Q: The target is the flagellar protein FliJ from Lachnospiraceae: MAKFVYRMQNILNIKQKLETQAKMTYSLANQKYLEQQKILQEYMVRRVGYEQHWKKLMQGNLNLQEVEHARADVNAMKTIVRRQMVEVHKAEKELEDARNRLKTVMQERKVQEKLREKAFEEFKQELAEAETKEIDELVSYTYNKGEQGE

The starting minibinder is: MTLEESREKVELLERKIGQLEEIRDRARAEGRTEKAADAADIIFFAKWVAQLIKDNPDAKGEQADALRYSVEVVVGFYELVAS

The predicted pose of the binder on its target:
């Protein structure tokens, strides 16, 4: 039985490995982005709490020391939130880059798969033509042998 | 979250984003840099929450609870900035 040997199999293997690597990179980038989302959410909740506390102190009997301390807490939390927004943006950019890379390597792998499919269809056609020729030669031989012997 | 709830939350967030953008732009024009920065912070968070809901319209359990709470944080912040 003839075997199909694809001449560019090494290239397809490389594209498949690149796709696997891109999938892993995308998964890790997604996990990092989800983690950064949770951190930002926690910091925003803390910031709202500090701002509400500060407003309550401003509405009540003023204690300048308490008001100053609460304002410092709000300012510190604003800085923490804004730094975390940078981290979320970085993770979002990494995820988008990983998504685009994965899309590209998947498309390249699909092209190589299509080329192998074409080569396999050509192989099958050649095999079918060879089998047809072999059958025709067998029928000719049997017919000629029957005429000679009987 | 149902698809209807997700749509309603996104619409609410988009309205608040628009309102906050007006506040930010007015504050910038008036030289009120800190108020503009506060509005910008909430806009960033609100857009991020809106995108999370769009990406997870059938969120359940703790994820759904966290998203609903984040919407309430945006509304609470809007009220603080708008006052």
């Amino acid at each position: 039985m003839a075997k199909f040997v694809y001449r560019m199999q090494n290239i397809l293997n490389i594209k498949q490995k690149l796709e696997t690597q891109a999938k892993m990179t995308y998964s890790l980038a997604n996990q990092k982005y989800l983690e950064q989302q949770k951190i930002l959410q926690e910091y925003m909740v803390r910031r709202v709490g500090y701002e509400q506390h500060w407003k309550k102190l401003m509405q009540g009997n003023l204690n300048l020391q308490e008001v100053e301390h609460a304002r410092a807490d709000v300012n510190a939390m604003k800085t923490i939130v804004r730094r975390q927004m940078v981290e979320v943006h970085k993770a979002e950019k990494e995820l988008e880059d990983a998504r685009n890379r994965l899309k590209t390597v998947m498309q390249e792998r699909k092209v190589q798969e299509k080329l192998r499919e074409k080569a396999f269809e050509e192989f099958k056609q050649e095999l079918a033509e060879a089998e047809t020729k072999e059958i025709d030669e067998l029928v000719s031989y049997t017919y000629n042998k029957g005429e000679q012997g009987e | 979250m149902t698809l209807e709830e997700s749509r309603e939350k996104v619409e609410l967030l988009e309205r608040k984003i628009g309102q906050l953008e007006e506040i930010r732009d007015r504050a910038r024009a008036e030289g009120r840099t800190e108020k503009a920065a506060d509005a910008a912070d909430i806009i960033f968070f609100a857009k991020w929450v809106a995108q999370l809901i769009k990406d997870n319209p059938d969120a359940k359990g703790e994820q759904a609870d966290a998203l609903r709470y984040s919407v309430e944080v945006v509304v609470g912040f809007y009220e603080l900035v708008a006052s």

A: All structures and binding effects here come from evaluating computer-modelled interfaces, not from measurement.

Q: What happens with binder changes D to R at position 41, S to N at 70 and F to Y at 77?

A: The mutant is predicted to bind worse, and has no reliable placement on the target. Binder D41 originally forms salt bridges with target R47 and R82, so arginine probably brings repulsion.

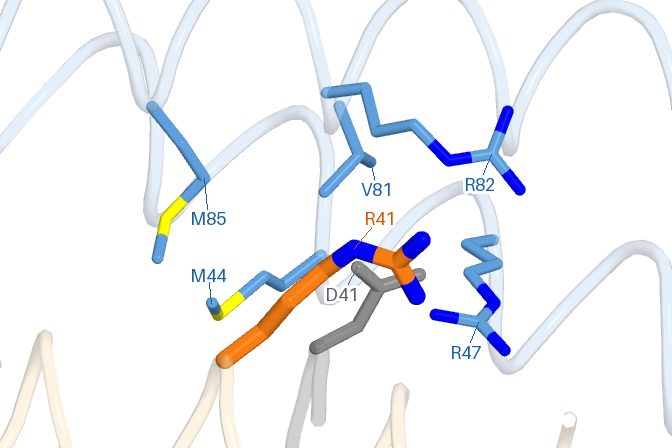
D to R at position 41, old side chain gray and new orange, with target R47, R82 and M85 in blue. In every panel, a dashed line is a polar contact in that particular model; only those that persist from model to model count as bonds in the text.

Q: And D to Q at position 38, W to E at 48 and S to D at 70?

A: This ranks below the start. Its new contacts are uncertain, but neutral glutamine cannot reproduce binder D38's salt bridges to target R47, K78 and R82.

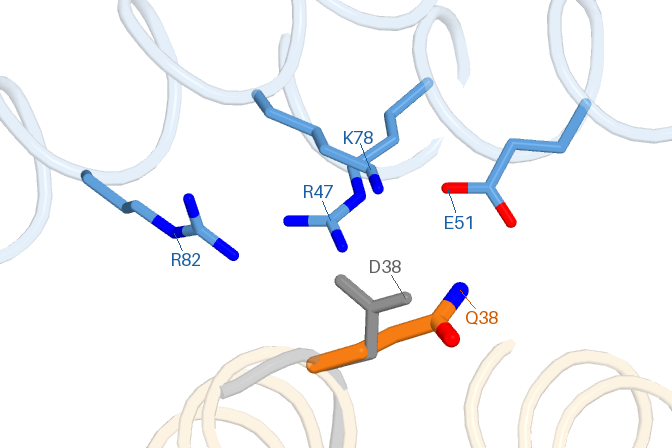
D to Q at position 38, overlaid on the earlier pose, with target R47, K78 and R82.

Q: What about E to D at position 34, D to E at 38 and S to Q at 70?

A: That is computed to be unfavorable. Charges are preserved, so side-chain length may matter, as in binder E34's reach to target R71 and K78. No dependable pose confirms this.

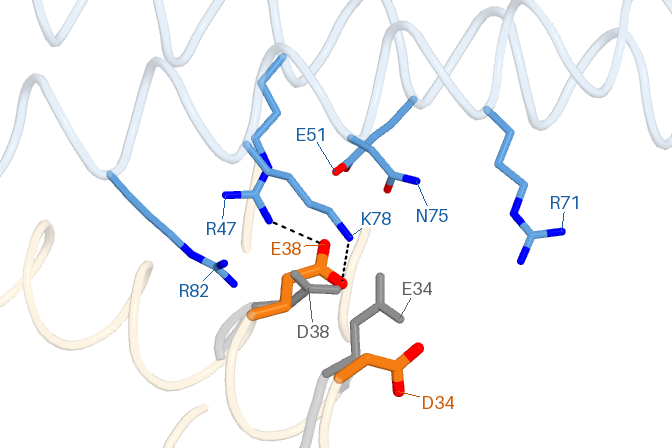
D to E at position 38 and E to D at 34, with target R47, R71, K78 and R82.

Q: E to G at position 34, F to I at 45 and F to D at 77?

A: The mutant scores below the start, with its placement unresolved. Both original phenylalanines rest against target M44, so lost hydrophobic coverage is a plausible cause.

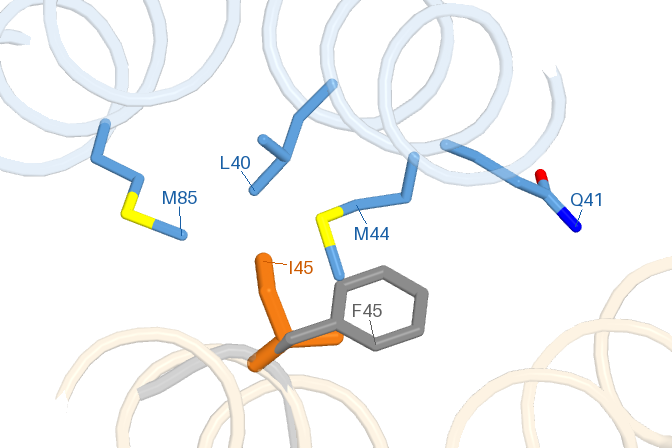
F to I at position 45, overlaid on the earlier pose, with target L40, Q41 and M44.

Q: How do D to R at position 41, F to R at 44 and F to I at 45 fare?

A: They rank lower, without a trustworthy pose. Binder F44 originally meets target L40 and M85, a nonpolar patch that probably suits arginine poorly.

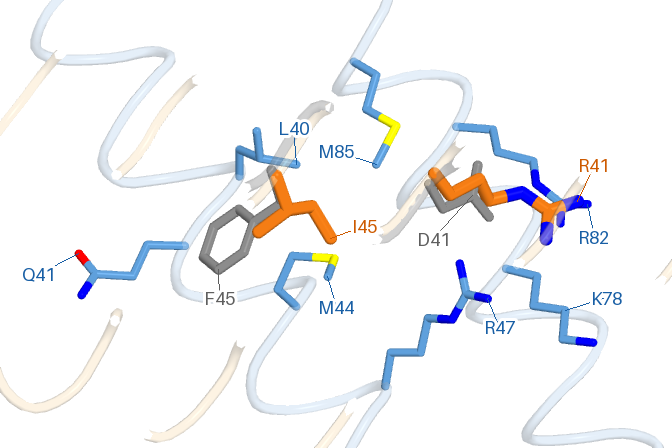
D to R at position 41 and F to I at 45, overlaid on the earlier pose, with target M44, R47 and R82.

Q: And E to W at position 34, D to V at 41 and F to I at 45?

A: Predicted binding is worse. The new arrangement is unclear, but the binder gives up acids that pair with the target's basic side chains.

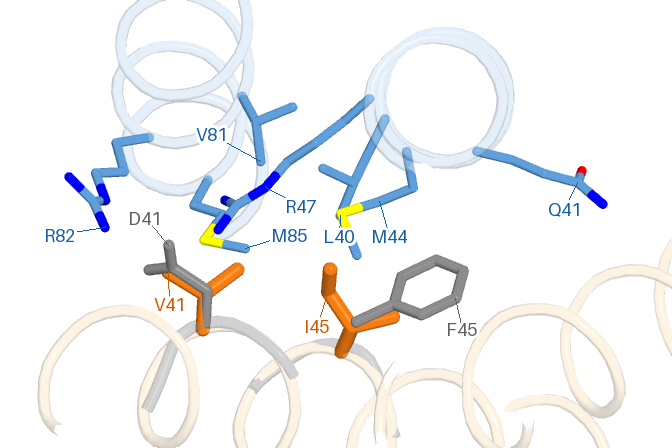
D to V at position 41 and F to I at 45, overlaid on the earlier pose, with target M44, R47 and R82.

Q: D to L at position 41, F to L at 45 and W to L at 48?

A: This ranks lower and cannot be placed reliably. Leucine offers neither binder D41's charge nor binder W48's hydrogen bond to target Y33.

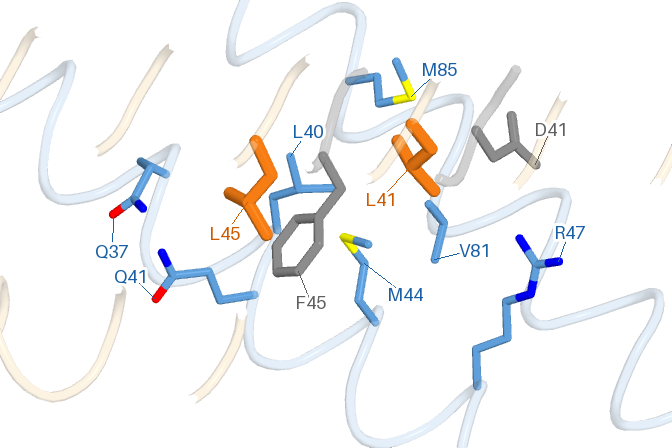
D to L at position 41 and F to L at 45, with target L40, M44 and R47.

Q: What of D to K at position 41, L to E at 52 and L to S at 80?

A: The combination is computed to be unfavorable, with uncertain geometry. Lysine may repel the target's arginines, and serine may forfeit binder L80's packing against target K55.

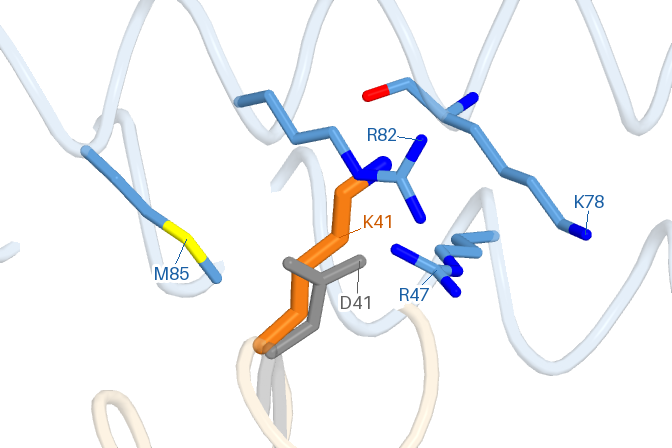
D to K at position 41, overlaid on the earlier pose, with target R47 and R82.

Q: A to Y at position 37, S to L at 70 and V to K at 73?

A: These score below the start and yield no clear pose. Leucine cannot keep binder S70's hydrogen bond to target Q41, and lysine would bring charge near nonpolar target V45 and V48.

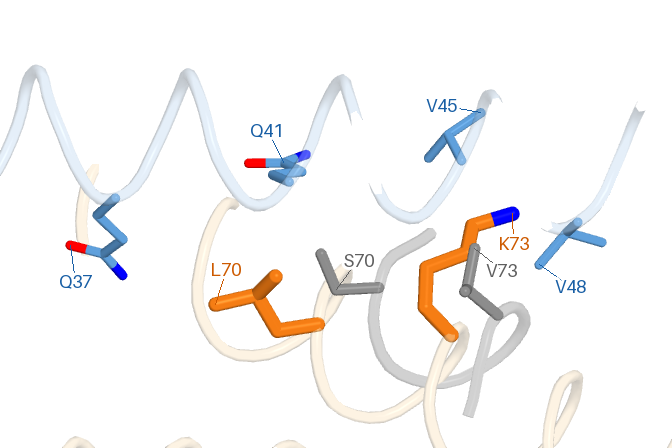
V to K at position 73 and S to L at 70, with target Q41, V45 and V48.

Q: And D to V at position 41, F to K at 45 and S to Q at 70?

A: The mutant is predicted to bind worse. Its contacts are unresolved, but it removes both a salt-bridging acid and the ring covering target L40, Q41 and M44.

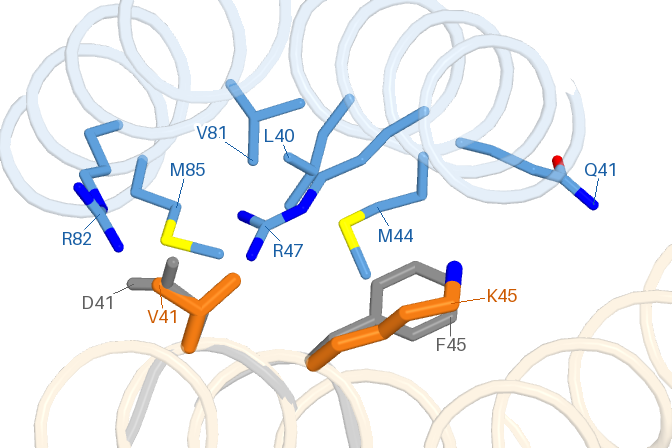
D to V at position 41 and F to K at 45, overlaid on the earlier pose, with target L40, M44 and R82.

Q: What about D to H at position 38, F to Y at 45 and S to Q at 70?

A: This ranks higher and becomes the working design. Binder H38 trades salt bridges for hydrogen bonds to target R47 and E51. Binder Y45 keeps a ring against target L40 and M44, while binder Q70 leans on target Q41 instead of hydrogen bonding. These contacts do not clearly explain the gain.

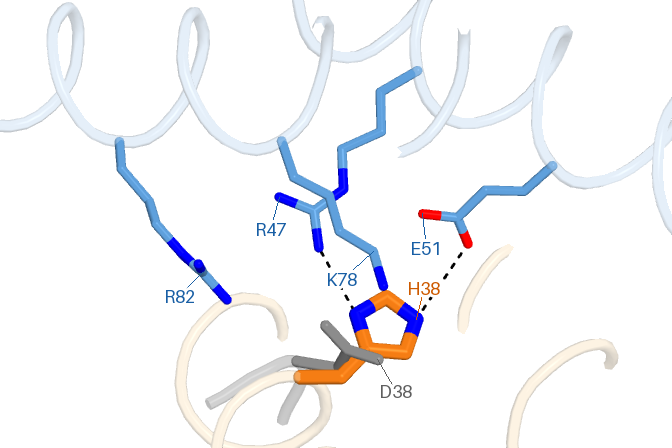
D to H at position 38, with target R47, E51, K78 and R82.

Q: From there, E to L at position 34, F to R at 77 and S to M at 83?

A: Predicted binding is far worse, with no reliable pose. Binder F77 lies against target M44, R47, V48 and E51, and arginine probably replaces that broad packing poorly.

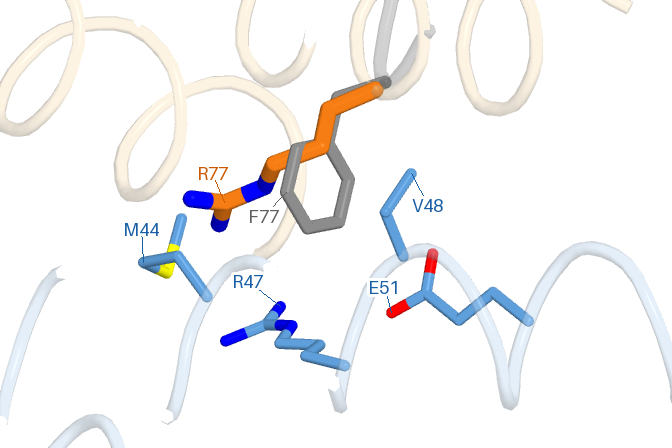
F to R at position 77, overlaid on the earlier pose, with target M44, R47, V48 and E51.

Q: A to I at position 37, F to W at 44 and V to A at 73?

A: The mutant scores below the working design. Binder W44 adds contact with target L40, but binder I37 finds no consistent partner, and alanine loses valine's packing against target M44 and V48. Binder D41's salt bridge to target R47 also disappears. The losses may outweigh the gain.

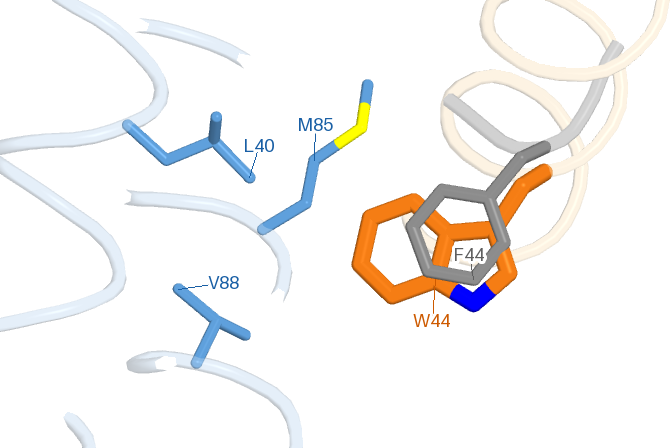
F to W at position 44, with target L40, M85 and V88.

Q: And D to Y at position 41, Q to H at 70 and S to Y at 83?

A: That ranks far lower. Placement is uncertain, but losing binder D41's salt bridges and possibly binder S83's hydrogen bond to target K55 could contribute.

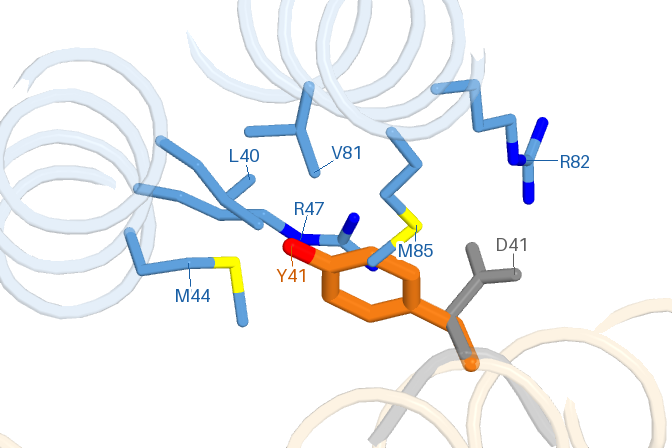
D to Y at position 41, overlaid on the earlier pose, with target R47, R82 and M85.

Q: F to R at position 44, V to P at 73 and F to V at 77?

A: This is computed to be strongly unfavorable, and the pose is unresolved. Side chains covering target M85, M44 and V48 are replaced, and proline may distort the binder's third helix.

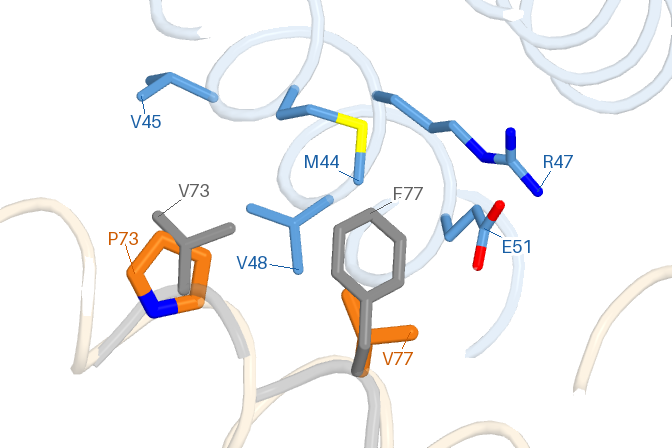
F to V at position 77 and V to P at 73, overlaid on the earlier pose, with target M44 and V48.

Q: How about H to D at position 38, W to M at 48 and L to Q at 52?

A: The mutant is predicted to bind far better and becomes the working design. Binder D38 regains salt bridges to target R47, K78 and R82. Binder M48 loses the hydrogen bond to target Y33 but still fits against target Q37, L40 and Q41. Where leucine only grazes the surface, binder Q52 hydrogen bonds to target Q37 and Q41. Charge pairing and polar contacts probably help, though no change is isolated.

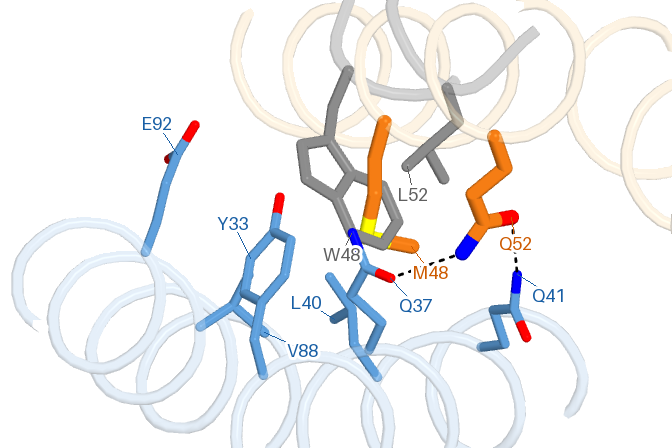
W to M at position 48 and L to Q at 52, with target Y33, Q37, L40 and Q41.

Q: Y to F at position 45, Y to L at 69 and Q to S at 70?

A: This scores above the working design and replaces it. Binder F45 and L69 keep their predecessors' partners, while binder S70 only brushes target Q41. Binder V73 now settles against target M44, V45 and V48, suggesting that smaller neighbors let its helix sit closer.

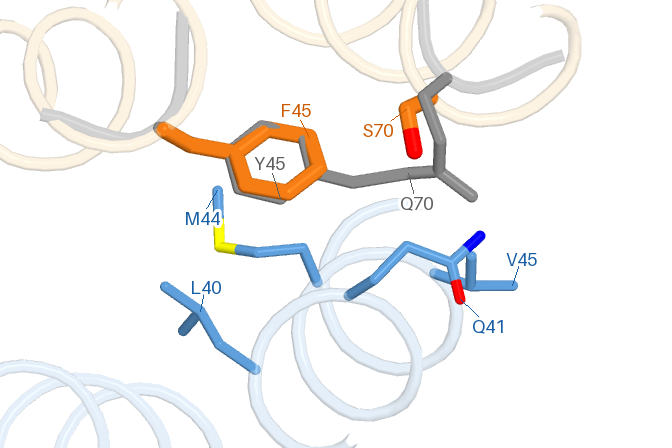
Y to F at position 45 and Q to S at 70, with target L40, Q41, M44 and V45.

Q: And F to L at position 44, L to Y at 69 and G to L at 76?

A: The mutant ranks far lower. Binder L76 gains packing against target V48, but binder L44 keeps only target M85, losing L40 and V88. Binder V73 also loses target V45 and V48, perhaps because bulkier neighbors hold it away.

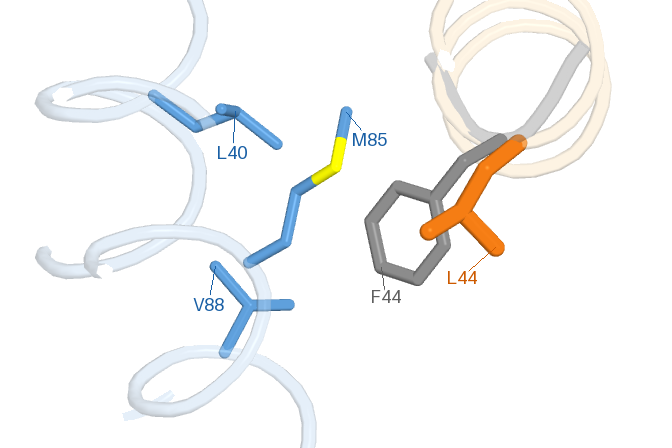
F to L at position 44, with target L40, M85 and V88.

Q: Which design ranks highest overall?

A: The working design, which is predicted to bind far better than the start. Its net changes are W to M at position 48, L to Q at 52 and Y to L at 69: MTLEESREKVELLERKIGQLEEIRDRARAEGRTEKAADAADIIFFAKMVAQQIKDNPDAKGEQADALRLSVEVVVGFYELVAS

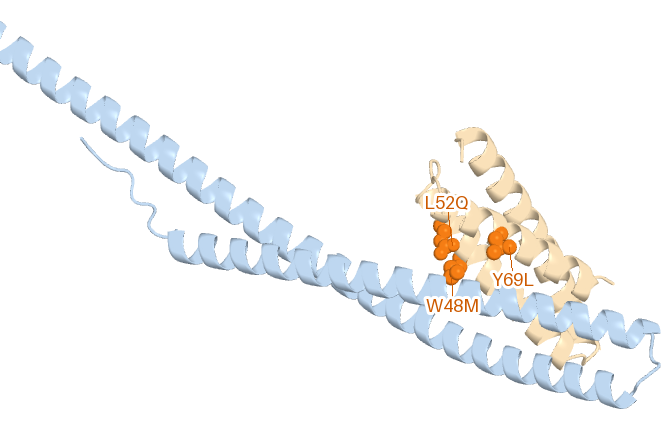
The final complex, target pale blue and binder pale orange, with side chains that differ from the start as orange spheres.

Q: What does this target want from a binder?

A: The predictions favor aspartates at binder positions 38 and 41, facing the target's basic cluster of R47, K78 and R82. They favor phenylalanines at binder positions 44, 45 and 77, with leucine at 69 and valine at 73, covering target L40, M44, V45, V48, M85 and V88. At the edges, binder M48 and hydrogen-bonding Q52 meet target Q37, while binder L80 and S83 meet target K55.

They disfavor replacing binder D41, putting charges on the hydrophobic face, or shrinking binder residues 44, 73 and 77. Because every mutant combines changes, each single-position preference remains an inference.